Biochemist: The target is a cyclophilin-like domain-containing protein from Bacteroidota: MKEALPFLFMLLTTMSLPMYNSHHENILQIDTIKTMKIKITAAGKIHTATMMDNVTTEAFMKMLPLSMKMFELNHNEKYCKLPQQLPGKAVRPGTIHAGDLMIWDGDYKSLVLFYKTFSSQYSYVKLGTVDNPDALAGALGSGDVEVKFEKLN

The starting minibinder is: NPIEEAYEKLSNEELDDLARALHLRAMFLNQILSNAQEELEEEEEAGSEESKEIIAELKEMIAVTKEMIAVVAELEDIIERVYKKRKAAQ

This is the structural model for those sequences.
């Protein structure tokens, strides 16, 4: 058993070495876009978001529906604390895009809805993206806002 | 800048830990500020004699909280400069 484990690991790394090494820290975090959607309601305005296929998003979806007061931060995002931590492994995205919905790696509990595109030094797990983010900043407003998250269907 | 020099000596993992701690502090201070500003608005609308002292205390707390936020923002800016320097050296 011990002798087989190192051999199996070496075989896996040599067979996919270029791709595995270039994505080693993030190989389990590489997510694909699902057809799953959620509804996001803020100030009576409805948006939809397309959700990622990862364990973090699956755990988030099980909490829905959620209604949360979201706090303004830095004039580019709204955040709130979820009832519990989510699993997963965050990455540094470099550039955050308006409409991104993410979990911050500082506590794996802070849900963040971004409404501007900007460079960020922080790490997140991406849950999904608002489908048409252009109107999102106006709908969210400049201060704190009540936001409802629901599964579509 | 002696703080920047100290941060430049940190490993990537240590710098990431520091960045997370500062960001958490920024979120906490921002929530305190938001709550205090909301309470101030309510007291100003009330306009009672009792509100005068409460308004003064809230304004002082808001001012101190803003100063704390500015300090955290300065430290976050230093960390961002260190990250940019490391990225440019790739």
């Amino acid at each position: 058993m011990k002798e087989a484990l190192p051999f199996l690991f070496m075989l896996l790394t040599t067979m996919s070495l270029p791709m595995y090494n270039s994505h080693h820290e993030n190989i389990l975090q590489i997510d694909t876009i699902k057809t799953m959607k959620i509804k996001i309601t803020a100030a009576g305005k409805i948006h939809t978001a397309t959700m990622m296929d990862n364990v973090t998003t699956e755990a988030f979806m099980k909490m829905l529906p959620l209604s949360m007061k979201m706090f303004e931060l830095n004039h580019n995002e709204k955040y709130c604390k979820l009832p519990q931590q989510l699993p997963g492994k965050a990455v540094r995205p470099g550039t955050i895009h308006a409409g991104d919905l993410m979990i911050w790696d500082g506590d794996y509990k802070s849900l963040v809805l971004f409404y501007k595109t900007f460079s960020s030094q922080y790490s997140y797990v991406k849950l999904g993206t608002v489908d048409n983010p252009d109107a999102l900043a106006g709908a969210l407003g400049s201060g704190d806002v009540e936001v409802k998250f629901e599964k579509l269907n | 800048n002696p703080i920047e020099e100290a941060y430049e000596k940190l490993s990537n993992e240590e710098l990431d830990d520091l960045a997370r701690a500062l960001h958490l502090r920024a979120m906490f201070l921002n929530q305190i500020l938001s709550n205090a500003q909301e309470e101030l608005e309510e007291e100003e609308e009330a306009g009672s004699e009792e509100s005068k002292e409460i308004i003064a205390e809230l304004k002082e707390m808001i001012a101190v909280t803003k100063e704390m936020i500015a300090v955290v923002a300065e430290l976050e800016d230093i960390i961002e400069r260190v990250y940019k320097k490391r990225k440019a050296a790739q």

Structural biologist: All structures and effects on binding here are computed, not measured, and may be mistaken.

Biochemist: What does p.Arg20Leu+p.Leu24Ile do in the binder's second helix?

Structural biologist: It comes out behind in the prediction. Neither the starting design nor this variant docks convincingly, so no contact explains the cost of removing a charge and reshaping a hydrophobic side chain.

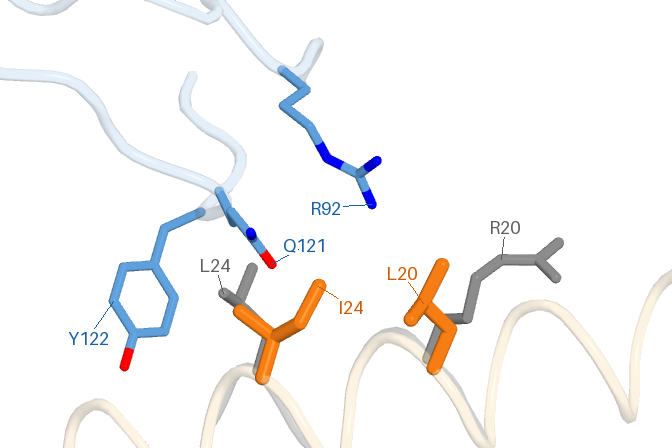
Binder changes p.Arg20Leu+p.Leu24Ile near target Arg92, Gln121 and Tyr122, with old side chains gray, new ones orange and target residues blue. Only one of the repeated predictions is pictured each time, with dashes for its possible hydrogen bonds; the discussion ignores those that don't recur across predictions.

Biochemist: And p.Ser34Pro, further along that helix?

Structural biologist: Predicted affinity is lower. Proline lacks the backbone NH and may disrupt the helix, though placement remains too uncertain to say.

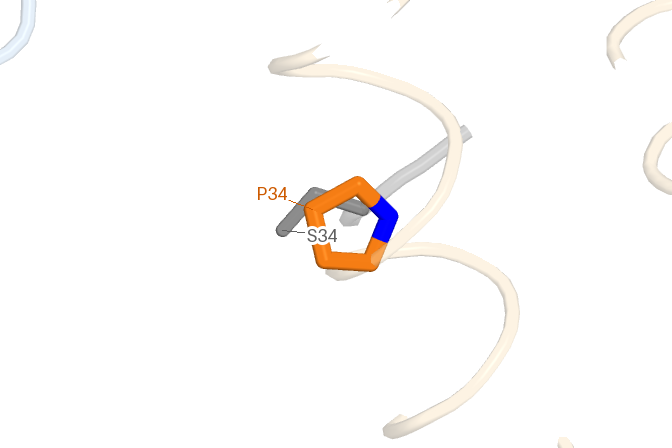
Binder change p.Ser34Pro, with no target residue close enough to draw.

Biochemist: What about reversing a charge with p.Arg20Glu?

Structural biologist: That is predicted to weaken binding, again without a reliable binding mode. Both replacements of Arg20 so far remove its positive charge, which may matter.

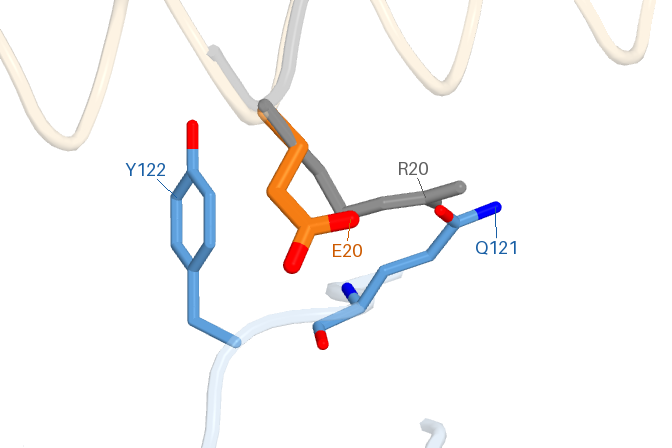
Binder change p.Arg20Glu beside target Gln121 and Tyr122.

Biochemist: How does p.Met27Gln+p.Glu76Gly fare?

Structural biologist: It falls behind in the prediction. Helix 2 loses a hydrophobic side chain and helix 3 gains a flexible glycine, but with docking unresolved I can blame neither.

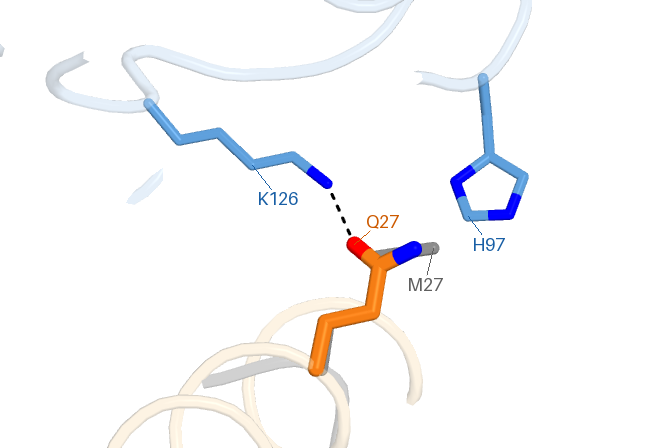
Binder change p.Met27Gln with target His97 and Lys126.

Biochemist: What happens with p.Gln31Asp+p.Glu38Val?

Structural biologist: Predicted affinity drops. Aspartate and valine are both mediocre helix formers, but there are still no trustworthy contacts to interpret.

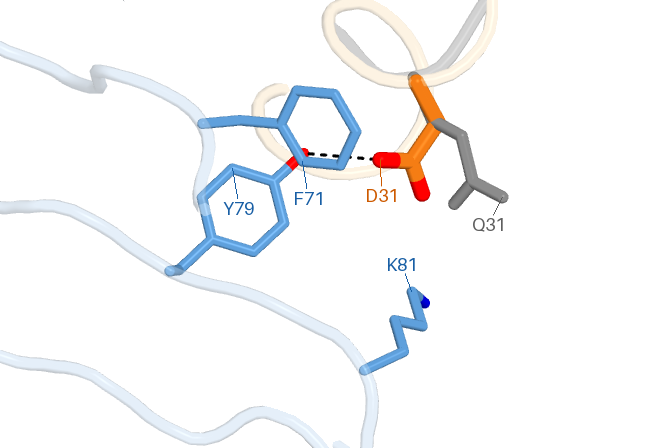
Binder change p.Gln31Asp near target Phe71, Tyr79 and Lys81.

Biochemist: And p.Gln31Met alone?

Structural biologist: It comes out far ahead in the prediction and becomes the parent sequence. The binder now has a well-defined placement, with Met31 against target Phe71, Tyr79 and Lys81. A flexible, nonpolar side chain probably suits those aromatic rings better than glutamine's amide.

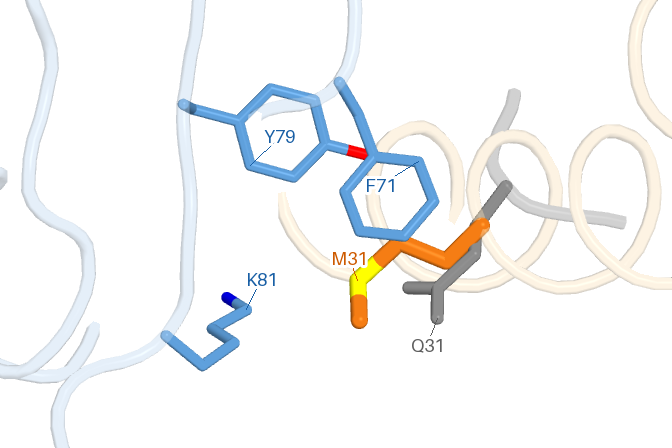
Binder change p.Gln31Met with target Phe71, Tyr79 and Lys81.

Biochemist: On that parent, what does p.Arg20Lys+p.Glu80Leu do?

Structural biologist: The pair is predicted to strengthen binding, and both changes carry forward. Lys20 keeps arginine's salt bridge to target Asp105 and its packing against Trp104, though it no longer reaches Gly106. In helix 3, Glu80 only grazed target Gln121, whereas Leu80 rests against Ser120 and Gln121.

Elsewhere, binder Met27 adds contacts with target Leu73 and Ser110, and the Ala19 backbone gains a hydrogen bond to Tyr122, while Asn30 loses one to Tyr79. Closer packing may explain the gain, but neither change is tested alone.

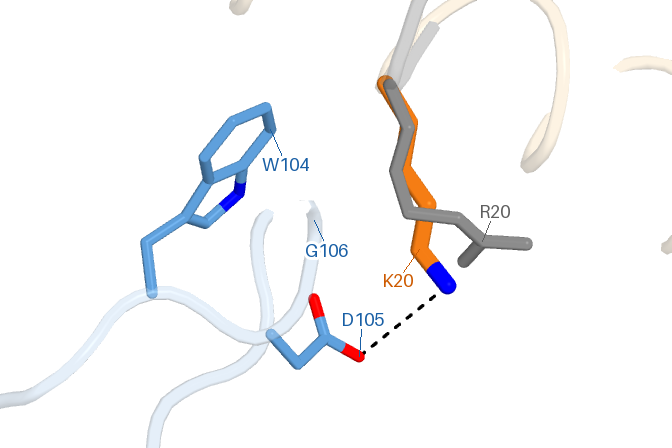
Binder change p.Arg20Lys with target Trp104, Asp105 and Gly106.

Biochemist: What about two lysines, p.Met27Lys+p.Tyr83Lys?

Structural biologist: Predicted affinity is much lower, and the docking becomes uncertain. In the parent, Met27 nestles among target Leu73, Tyr79, Trp104 and Ser110, with a backbone hydrogen bond to Tyr79, while Tyr83 lies against Arg92 and Gln121. Burying a charge in that largely hydrophobic patch could be costly, as could placing another beside Arg92.

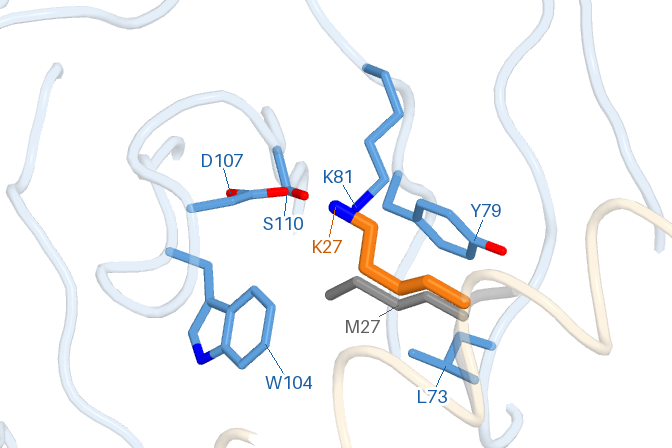
Binder change p.Met27Lys overlaid near target Leu73, Tyr79, Trp104 and Ser110.

Biochemist: How does the step with p.Ala19Ser+p.Leu80Asn turn out?

Structural biologist: It is about level in the prediction, so the parent stays. Ser19 merely brushes target Tyr122, losing the backbone hydrogen bond, and Asn80 only skims Gln121. The contacts from binder Met27 to Leu73 and from the Glu76 backbone to Gln121 also go. New hydrogen bonds, from binder Asn30 to Tyr79 and Asn35 to Lys69, may compensate.

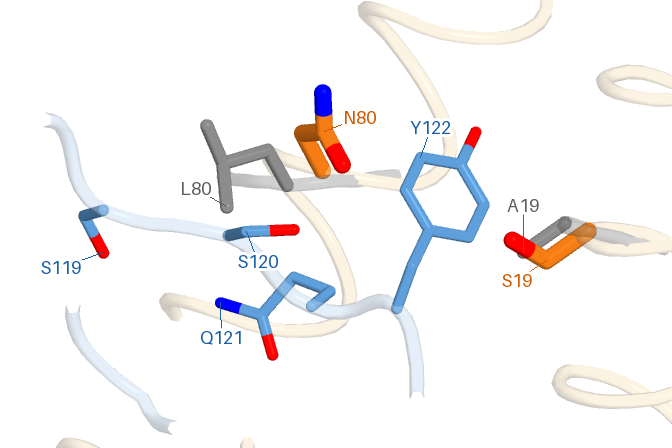
Binder changes p.Ala19Ser+p.Leu80Asn with target Ser119, Ser120, Gln121 and Tyr122.

Biochemist: And p.His23Lys+p.Glu38Gln?

Structural biologist: Predicted affinity is essentially unchanged, and neither change is kept. Like histidine, Lys23 sits against target Trp104 and Tyr122, and it adds a salt bridge to Glu77 and a hydrogen bond to Tyr124. Meanwhile, Gln38 exchanges a salt bridge with target Lys69 for a hydrogen bond. The effects may cancel, or both may be small.

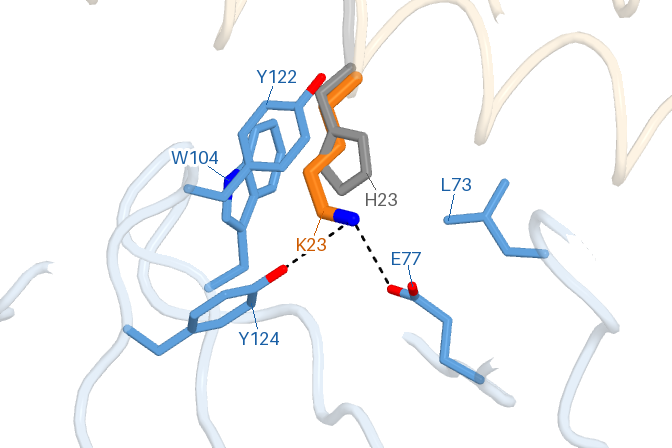
Binder change p.His23Lys with target Glu77, Trp104, Tyr122 and Tyr124.

Biochemist: What comes of p.Ala19His+p.Glu76Val?

Structural biologist: It is predicted to weaken binding greatly, leaving no dependable placement. In the parent, Ala19's backbone and Glu76 both hydrogen-bond to target Tyr122, and Glu76's backbone bonds to Gln121. Histidine may crowd this loop, and valine's side chain cannot hydrogen-bond.

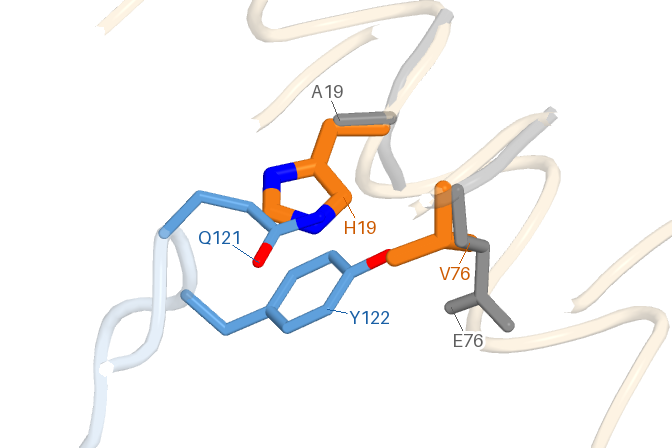
Binder changes p.Ala19His+p.Glu76Val overlaid near target Gln121 and Tyr122.

Biochemist: What about p.Ile32Phe+p.Glu39Asp?

Structural biologist: This comes out ahead in the prediction and becomes the parent sequence. Neither helix 2 position touches the target consistently, before or after, so contacts don't explain the gain. An effect on the binder's own packing is only a guess.

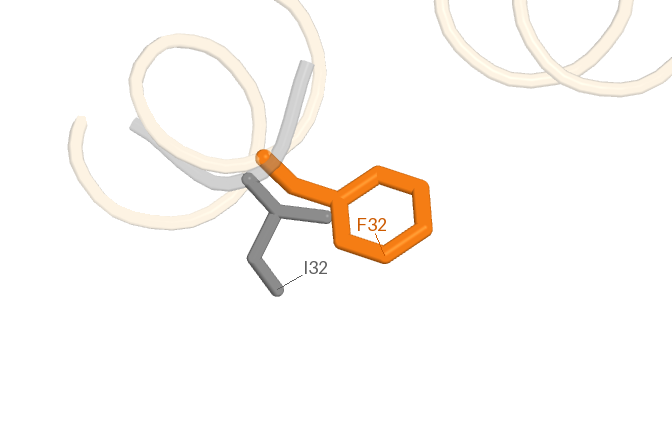
Binder change p.Ile32Phe, with no target residue within drawing distance.

Biochemist: How does p.Asn30Lys+p.Leu80Gln compare with that?

Structural biologist: Predicted affinity falls sharply. Asn30 had only glancing contact with target Glu72, Leu73 and Tyr79, while Lys30 lies against Phe71 and Glu72 and forms a salt bridge with Asp144. Gln80 contacts Gln121 and hydrogen-bonds to its backbone, but gives up leucine's packing on Ser119 and Ser120. Binder Glu76 also loses its backbone bond to Gln121.

New polar contacts thus guarantee nothing. Since the Asn80 variant held level, losing leucine may not be the whole explanation; Lys30 could be shifting the fit.

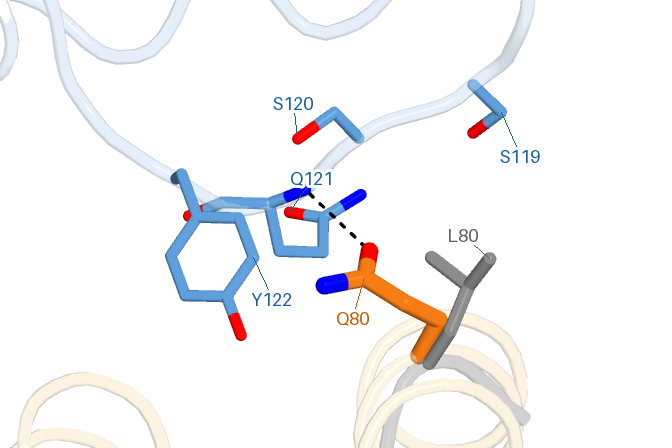
Binder change p.Leu80Gln overlaid near target Ser119, Ser120, Gln121 and Tyr122.

Biochemist: And p.Ala19Val+p.Glu76Asp?

Structural biologist: It lands far behind in the prediction. Asp76 retains both of glutamate's hydrogen bonds, but Val19 presses against target Gln121 and Tyr122 in place of alanine's backbone bond. Binder Met27 loses Leu73, and Leu80 loses Ser120. A branched residue at 19, or a shorter reach at 76, may displace the helices.

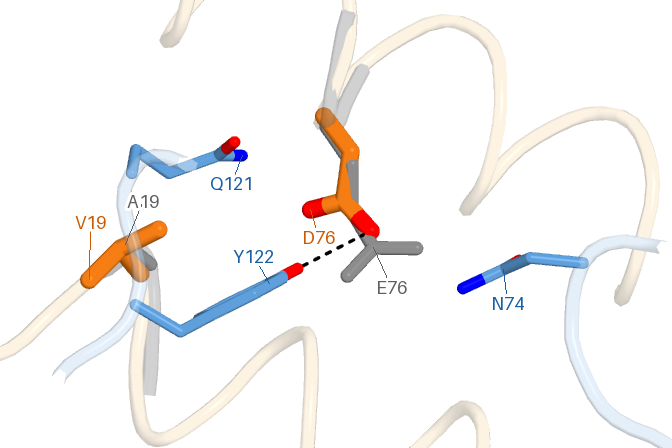
Binder changes p.Ala19Val+p.Glu76Asp with target Asn74, Gln121 and Tyr122.

Biochemist: What does p.Met31Leu+p.Glu76Lys do?

Structural biologist: The pair is predicted to weaken binding substantially. Leu31 keeps target Phe71 but lacks methionine's contact with Tyr79. Lys76 retains the backbone bond to Gln121, yet lies against Tyr122 without hydrogen-bonding to it, and binder Met27 loses Ser110. Both ends of the interface seem to suffer, so I can't apportion the loss.

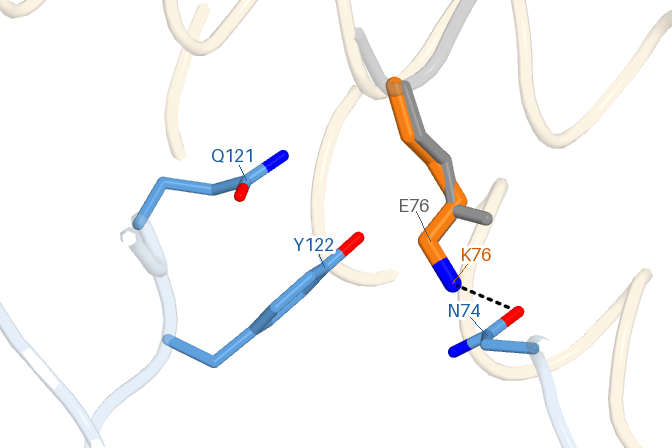
Binder change p.Glu76Lys overlaid near target Asn74, Gln121 and Tyr122.

Biochemist: And p.Arg25Ala+p.Phe28Glu?

Structural biologist: Predicted affinity hardly moves, so the parent is retained. Position 25 has no lasting target contact either way, nor did Phe28, and Glu28 just grazes target Lys81. Binder Asn30 gains hydrogen bonds to Tyr79 and the Glu72 backbone. Against that, binder Glu38 approaches the like-charged Asp144, Met27 loses Leu73, and the backbone bonds from Ala19 and Glu76 disappear. These shifts may balance.

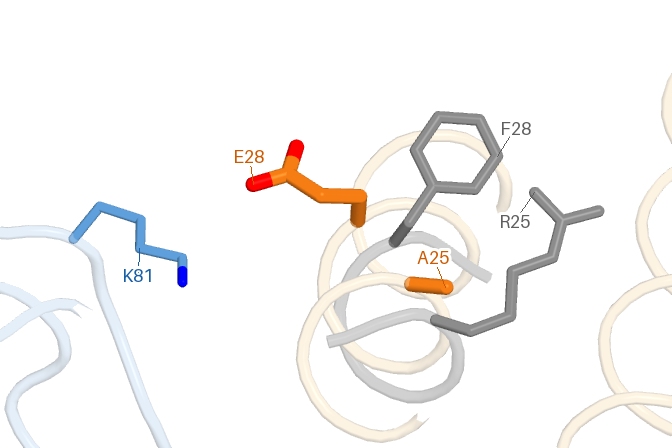
Binder changes p.Arg25Ala+p.Phe28Glu with target Lys81.

Biochemist: Which design is best overall?

Structural biologist: The one carrying p.Arg20Lys+p.Gln31Met+p.Ile32Phe+p.Glu39Asp+p.Glu80Leu, which is far ahead of the start in the prediction and has a confidently modelled interface: NPIEEAYEKLSNEELDDLAKALHLRAMFLNMFLSNAQEDLEEEEEAGSEESKEIIAELKEMIAVTKEMIAVVAELEDIILRVYKKRKAAQ

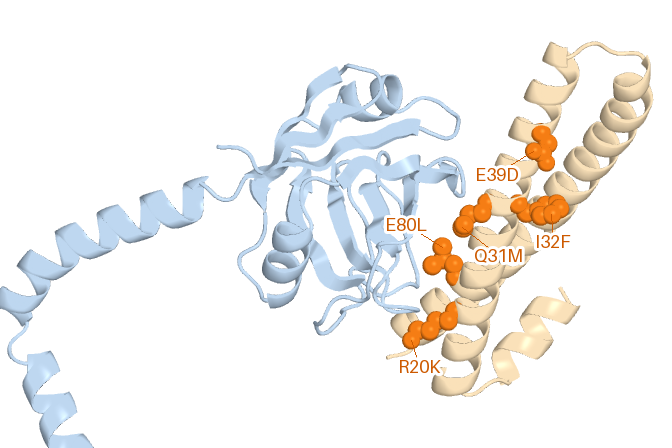
The final complex, with the target pale blue, the binder pale orange and side chains that differ from the start as orange spheres.

Biochemist: So what does this target want from a binder?

Structural biologist: The predictions favor a hydrophobic stripe along helix 2. Met31, the only change shown to help on its own, covers target Phe71 and Tyr79. Met27 sits among Leu73, Tyr79 and Trp104, and Leu24 and His23 also meet Trp104, with lysine apparently tolerated at 23.

Around that stripe they favor complementary charges: binder Asp16 against target Arg92, Lys20 against Asp105, and Glu38 against Lys69. Binder Ser34 adds hydrogen bonds to Lys69 and Asp144. At the target loop from Ser119 to Tyr122, the modelled preference is for a small residue at 19, a hydrogen-bonding Glu76, and packing from Leu80 and Tyr83.

They argue against proline at 34 and glutamate at 20. They also disfavor polar or charged residues at 27, bulk at 19 and replacing Glu76, although those warnings rest on paired changes.